Our starting design was a nanobody that sat against a helix and a neighbouring strand of its target, the UPF0102 protein Niako_0418.

The target: MSYQHHDTGKKGEDMAVDYLQQQRFTILDRNWRYARFEVDVIASRDQVLHIIEVKTRTNLLFGYPEESVSKKKINSMIRSADAYMRKNPQWRQVQFNILSITLLKDQPPEFFFIEDVYL

The starting nanobody: QVQLQESGGGLVQPGGSLRLSCAASGFQFNNLAMSWVRQAPGKGLEVVSDINPFGYAEYYADSVRGRFTISRDNAKNTLYLQMNSLKPEDTAVYYCAKPGFGSLDELDYYRGPGTQVTVSS

Predicted structure:
């Protein structure tokens, strides 16, 4: 009997959406793509647009995923947000966030939400 | 505490130019859309221009399109309005504004004290 799919990226995205909804976010888009721009999750809460990068890890050998967020990735998120807001000008405030999900064998998922990430 | 301080106004002849500046502090400037609004004598507030958080100009009033340019420098927490080919009808107090929340008016602006622009021969 085969087990369920073990696509960590897709499972992580589904977990991210469930977590964010529990935190009172309204999910606007998942895997948003436009031209060269990509965002894992776009959500809203309290009239603020949230751009959310989801990182999933299955081990902790070199620390938590959020400890190595690159300047290049932050700039990519900013450029994607700009593209989104030009097409959706009703959004006048934006916040960048990292949702880190740790999936260790035989343990419940661990969530770590870093709000308001800057360059 | 939110602070917005406009500067750069003055008296100028028709056809002249001015550059307005707005120094911002007390809030995260680089994640908010910003606006220039003006109030001519005896008139209500008019939105002159809007700019998104990243420097993309999203709106110009028809009366200023092609003559005024909104810009921002997020490293300096400063909003700008370059005003060229000024006309007497541009005479107004100019305000730097950020969006407000929690009112019926989704454009509930927080604004500074303003800077006077007078275009007269």
């Amino acid at each position: 009997m085969s087990y369920q799919h073990h696509d960590t990226g897709k499972k992580g995205e589904d977990m991210a959406v469930d977590y964010l909804q529990q935190q009172r976010f309204t999910i606007l888009d998942r895997n948003w793509r436009y031209a060269r721009f990509e965002v894992d999750v776009i959500a809203s809460r309290d009239q603020v647009l949230h751009i959310i990068e989801v990182k999933t890890r299955t081990n902790l050998l070199f620390g938590y995923p959020e400890e190595s967020v690159s300047k290049k990735k932050i700039n990519s998120m900013i450029r994607s947000a700009d593209a989104y807001m030009r097409k959706n000008p009703q959004w006048r405030q934006v916040q960048f966030n990292i949702l880190s999900i740790t999936l260790l064998k035989d343990q419940p998922p661990e969530f770590f939400f870093i709000e308001d990430v800057y360059l | 505490q939110v602070q917005l301080q406009e500067s750069g106004g003055g008296l100028v002849q028709p056809g002249g130019s001015l550059r307005l500046s707005c120094a911002a502090s007390g809030f995260q400037f680089n994640n908010l859309a910003m606006s220039w609004v003006r109030q001519a004598p005896g008139k209500g507030l008019e939105v002159v221009s809007d700019i998104n958080p990243f420097g993309y100009a999203e709106y110009y009033a028809d009366s200023v399109r092609g003559r005024f340019t909104i810009s921002r420098d997020n490293a300096k927490n400063t909003l700008y309005l370059q005003m060229n080919s000024l006309k007497p009808e541009d005479t107004a107090v100019y305000y730097c504004a950020k969006p407000g929340f929690g009112s019926l008016d989704e454009l509930d602006y927080y604004r500074g004290p303003g800077t006077q622009v007078t275009v007269s021969s």

Every structure and outcome here was computed, and none was tested experimentally. Numbering runs sequentially along each chain, without an antibody scheme, and mutations always belong to the binder.

In CDR1, N31 and A33 made backbone hydrogen bonds with target V94 and R92. CDR2 faced the helix, where N52 hydrogen-bonded to target D82 and F54 lay among target I78, M85 and F96. This design was our first reference, the running best on which each variant was built and against which it was judged.

We begin with N52A, which removed that side-chain bond to target D82. The predicted interaction benefited greatly, and this variant became the reference. A52 rested against D82, the backbones of binder F54 and G55 bonded to it, and binder Y56 reached target I78. The smaller residue probably let the loop settle around the aspartate.

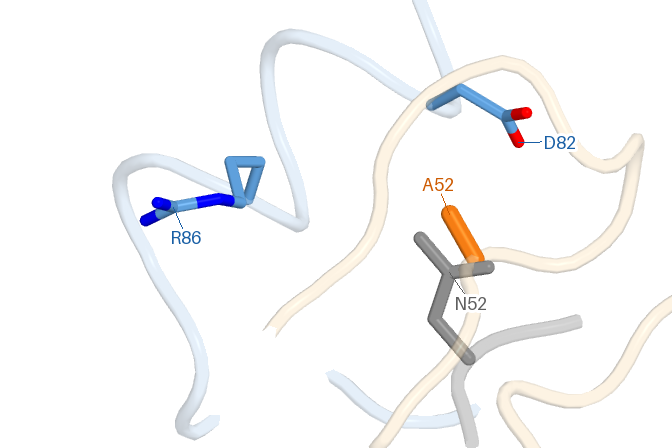
N52A beside target D82 and R86, with the old side chain gray, the new one orange and target residues blue. Dashes in these pictures mark polar contacts in a single prediction; only those that persist from model to model count as bonds in the text.

Next came L32F with F101D. L32 had leaned on target Q93, while F101 grazed target Q47. Predicted engagement improved, and both mutations were carried forward. F32 stayed on Q93 and D101 brushed it. The CDR3 backbone gained bonds to target Q93 and R92, and binder N31 traded a bond to target V94 for one to D116, though binder S35 and D50 lost their links to R92. The loops may have fitted better overall, but neither mutation can take sole credit.

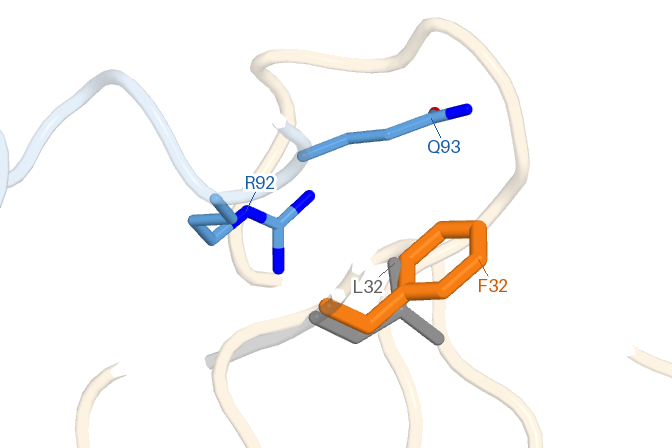
L32F beside target R92 and Q93.

Y56K with D105Y replaced a tyrosine lying across target I78, R79 and D82, and an aspartate with a backbone bond to target R92. Predicted binding went sharply downward, and the reference stood. No reliable pose emerged, so repulsion between the lysine and the helix's arginines is only a possibility.

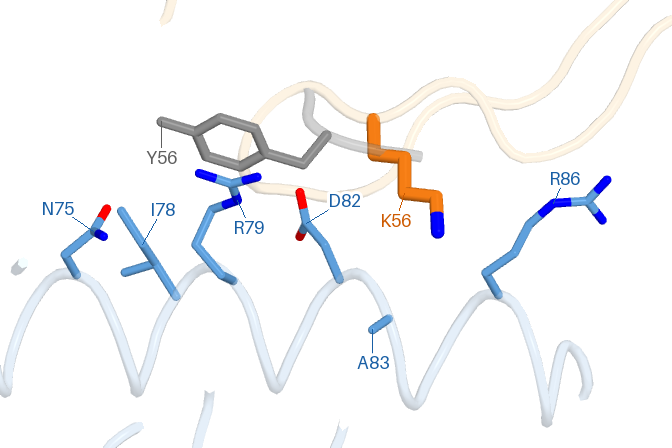
Y56K laid onto the reference pose, near target I78, R79, D82 and R86.

N31G with Y56S shortened the same tyrosine and removed an asparagine that touched target V94 and bonded to target D116. The modelled interaction suffered badly. The binder could not be placed with confidence; perhaps glycine loosened CDR1 while serine covered too little of the helix.

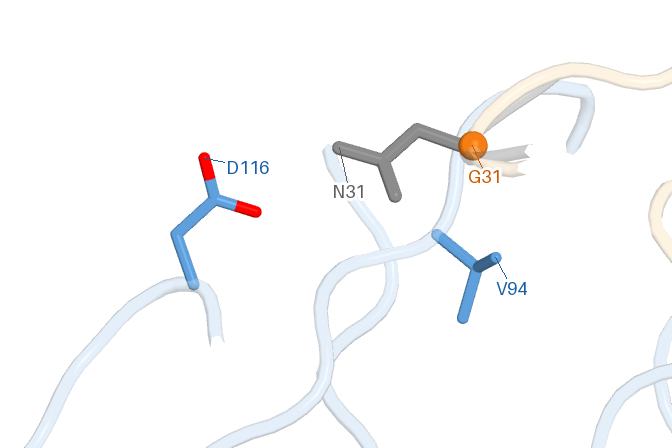
N31G laid onto the reference pose, near target V94 and D116.

N31R with Y56S changed those same two contact residues, and predicted engagement was again greatly reduced. R31 formed a salt bridge with target D116 and S56 hydrogen-bonded to target D82, but packing against target V94, I78 and R79 disappeared, as did CDR3 backbone bonds to target R92. The new polar contacts apparently could not repay those losses.

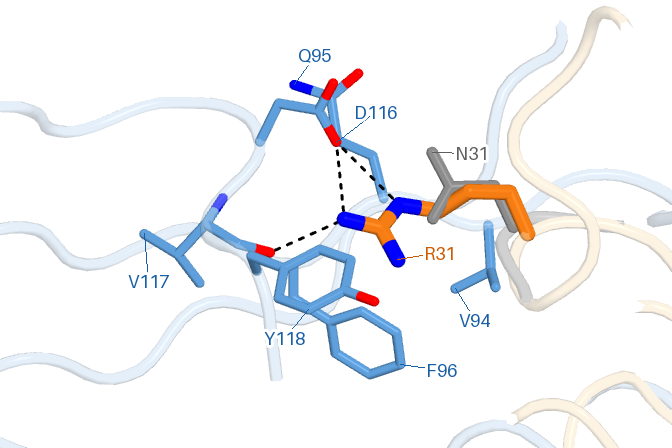
N31R near target V94, Q95 and D116.

A52N put asparagine back where alanine rested on target D82. Expected binding fell steeply. The side-chain hydrogen bond returned, but the pose shifted, and the backbones of binder F54 and G55 let go of D82. An attractive hydrogen bond can, it seems, cost a loop a better arrangement.

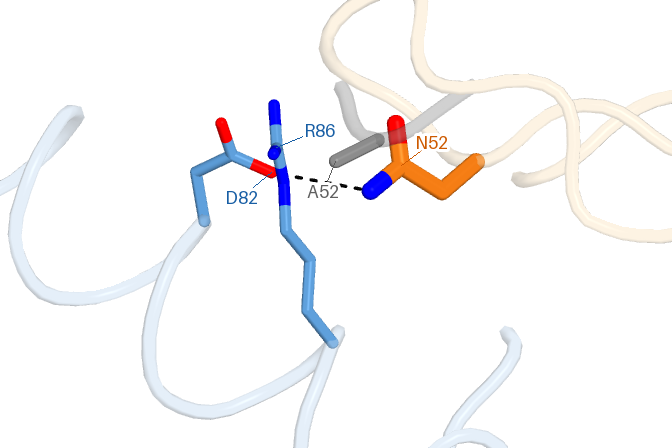
A52N beside target D82 and R86.

N31Q with E106Y lengthened the amide contacting target V94 and D116, and replaced a glutamate that skimmed target R92. The predicted interaction benefited, making this the new reference. Q31 kept the bonds to V94 and D116, added one to target Q93 and lay against target Q95. Y106 found no lasting contact. Glutamine's reach is the likelier explanation, although the mutations were never separated.

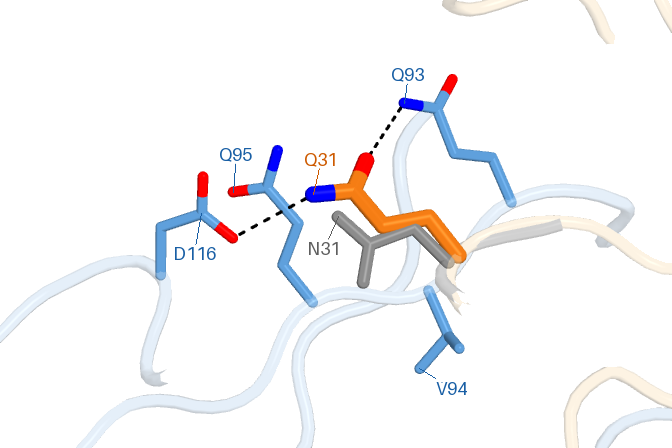
N31Q among target Q93, V94, Q95 and D116.

F32L with A57I altered the ring on target Q93 and the alanine against target D82 and R86. Modelled engagement dropped far below the reference, with no dependable pose. The branched isoleucine may have crowded the helix, the ring may have been missed, or both.

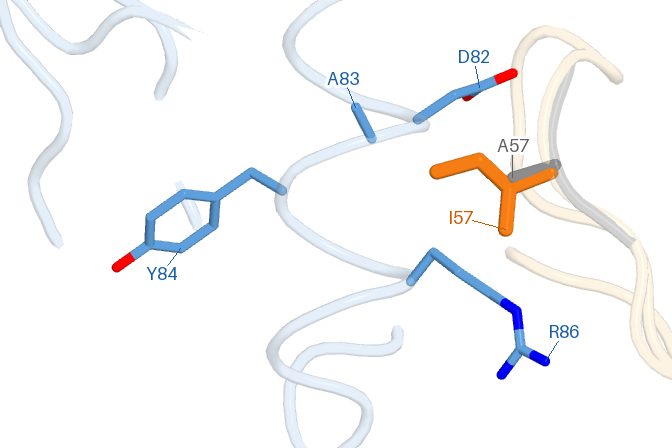
A57I laid onto the reference pose, near target D82 and R86.

F32L with Y56S exchanged two aromatic residues, one on target Q93 and one across target I78, R79 and D82. Predicted binding went far down. The pose was uncertain, though reduced packing in both loops is a plausible cause.

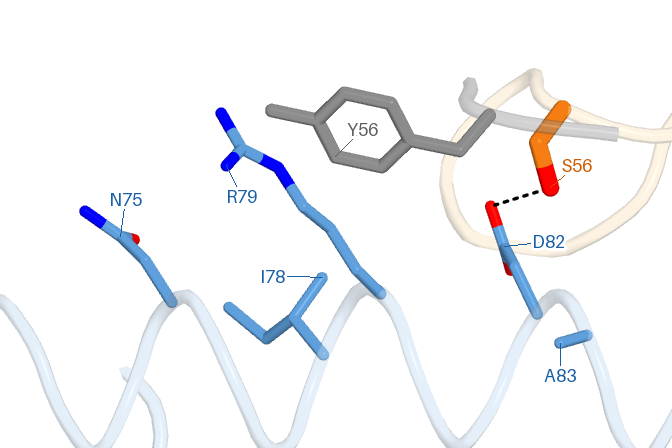
Y56S near target I78, R79 and D82.

M34Y changed a methionine in only glancing contact with target R92. The computed interaction was essentially unaffected, so the reference kept methionine. Tyrosine touched R92 just as lightly, suggesting that this side chain contributed little to the interface.

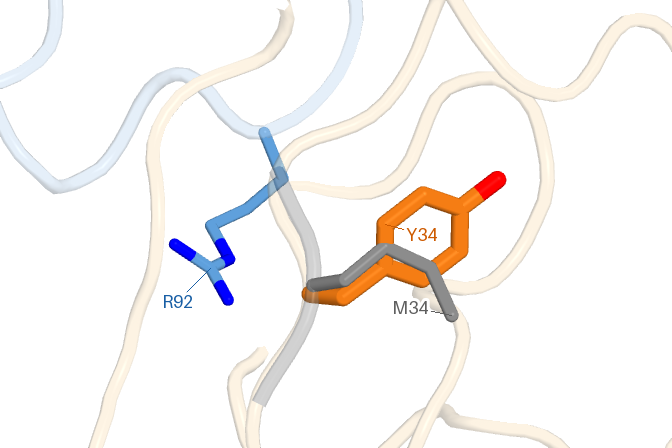
M34Y beside target R92.

F54Y added a hydroxyl to the ring nestled against target I78, D82 and F96. Predicted engagement was greatly reduced. The ring still met I78 and F96 but no longer packed against D82, and binder Q31 came off target Q95. These modest changes hardly explain so large a drop; a polar group may have been costly in that largely hydrophobic spot.

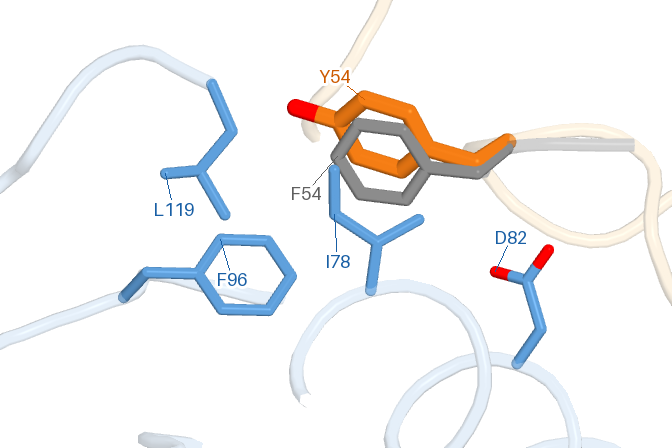
F54Y among target I78, D82, F96 and L119.

Q28R replaced a glutamine that just reached target D116 and Y118. Expected binding stayed about level, and the reference was retained. R28 made a salt bridge with D116 and lay against Y118, while binder Q31 lost its contact with target Q95. Gain and loss may have cancelled.

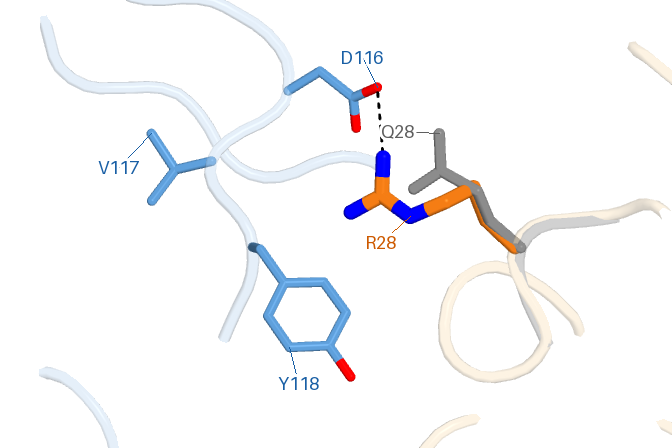
Q28R beside target D116, V117 and Y118.

F32D put a carboxylate in place of the ring on target Q93. The predicted interaction suffered severely, and no trustworthy pose was found. As a lone mutation, it suggests that a short, charged side chain cannot supply the packing this position needs.

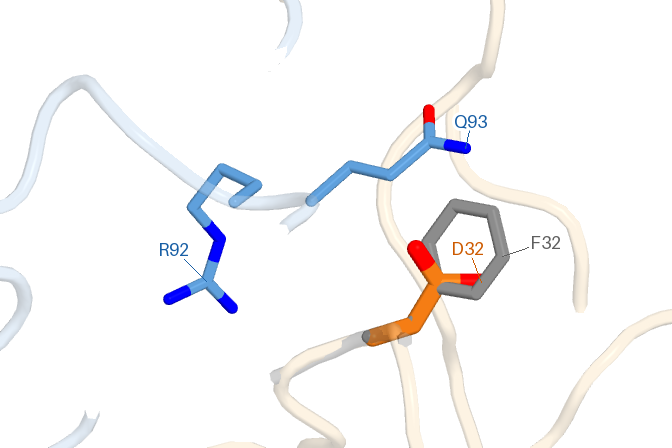
F32D laid onto the reference pose, near target R92 and Q93.

A52N with Y56S changed the alanine on target D82 and the tyrosine spanning the helix. Modelled engagement was much reduced. Both new side chains hydrogen-bonded to D82, and S56 also to target R86, yet binder F54 and G55 lost their backbone bonds to D82. That echoed A52N alone and probably reflected the same disturbance.

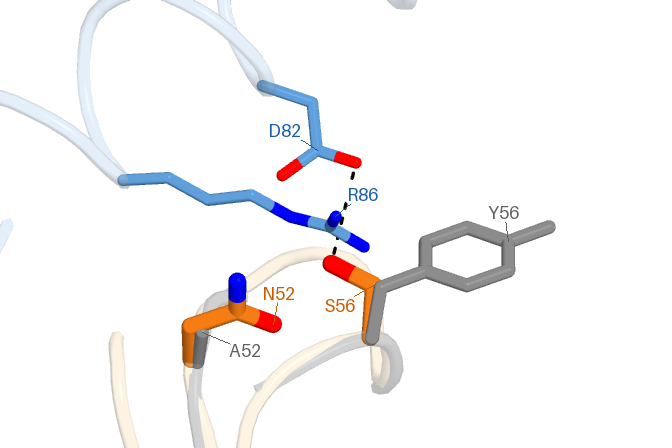
Y56S and A52N near target D82 and R86, with the old binder laid onto the new pose.

N30S with Y56S paired that tyrosine mutation with one at an asparagine that grazed target V94, Y118 and L119. Predicted binding moved downward. S30 only brushed V94, while S56 bonded to target D82 and touched R79 but missed I78. Losing the ring probably mattered, although Y56S was never tried alone.

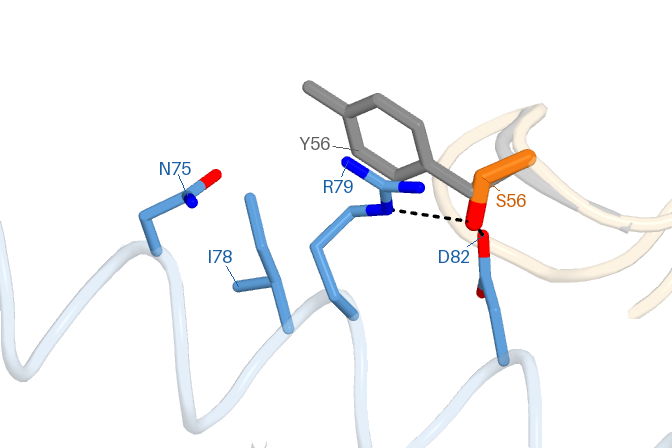
Y56S beside target N75, I78, R79 and D82.

Y56D with E58D placed aspartates at the helix-covering tyrosine and at a glutamate with a backbone bond to target R86. The computed interaction suffered heavily. D56 gained a salt bridge with target R79 but sat close to the negative target D82. D58 made no stable contact, and binder Q31 lost its hold on target Q93 and Q95. Repulsion and lost contacts likely outweighed the salt bridge.

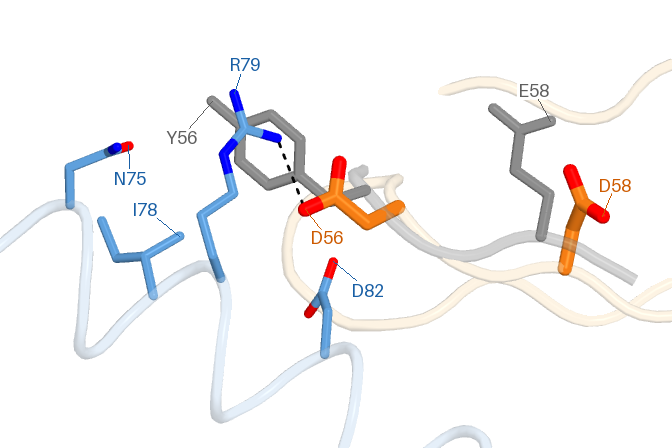
Y56D and E58D with target I78, R79 and D82.

P53K with A57Y replaced a proline against target M85 and V94, and the alanine against target D82 and R86. Predicted engagement fell far short of the reference. With no credible pose to inspect, we can only suspect that the loop lost its shape or grew too bulky.

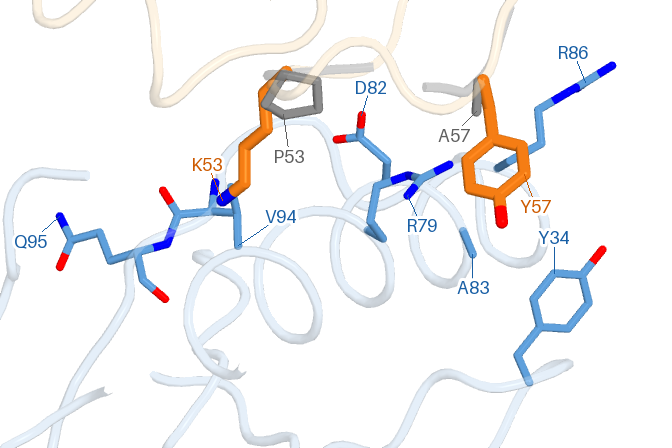
P53K and A57Y laid onto the reference pose, near target D82, R86 and V94.

The best design overall was therefore the one carrying N31Q, L32F, N52A, F101D and E106Y. Its interface was modelled with confidence, and its predicted binding was far better than the start's.

Its sequence: QVQLQESGGGLVQPGGSLRLSCAASGFQFNQFAMSWVRQAPGKGLEVVSDIAPFGYAEYYADSVRGRFTISRDNAKNTLYLQMNSLKPEDTAVYYCAKPGDGSLDYLDYYRGPGTQVTVSS

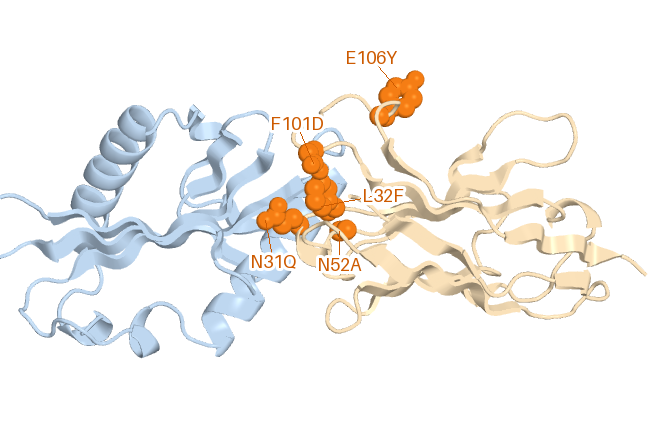
The final complex, with the target pale blue, the binder pale orange and side chains that differ from the start as orange spheres.

So what did this target want? Along its helix, the predictions favored a close-fitting CDR2, with a small alanine at 52 and the backbone of residues 54 to 56 bonded to target D82. They favored phenylalanine at 54, against target I78 and F96. Tyrosine at 56, proline at 53 and alanine at 57 also looked worth keeping, though that evidence came from paired mutations.

Along the strand, the favored design kept backbone bonds from binder positions 31 and 33 to target V94 and R92. It had a long, neutral amide at 31, reaching target Q93, Q95 and D116, and a hydrophobic ring at 32. Binder S35 and D50 also held R92 in the final model, while the mutations at 28 and 34 made little difference.

The predictions argued against asparagine at binder position 52, a hydroxyl on the ring at 54, aspartate at 32 and, less directly, small or charged residues at 56 or bulk at 57. They did not reward a new salt bridge or side-chain hydrogen bond that came at the expense of close packing and backbone bonds.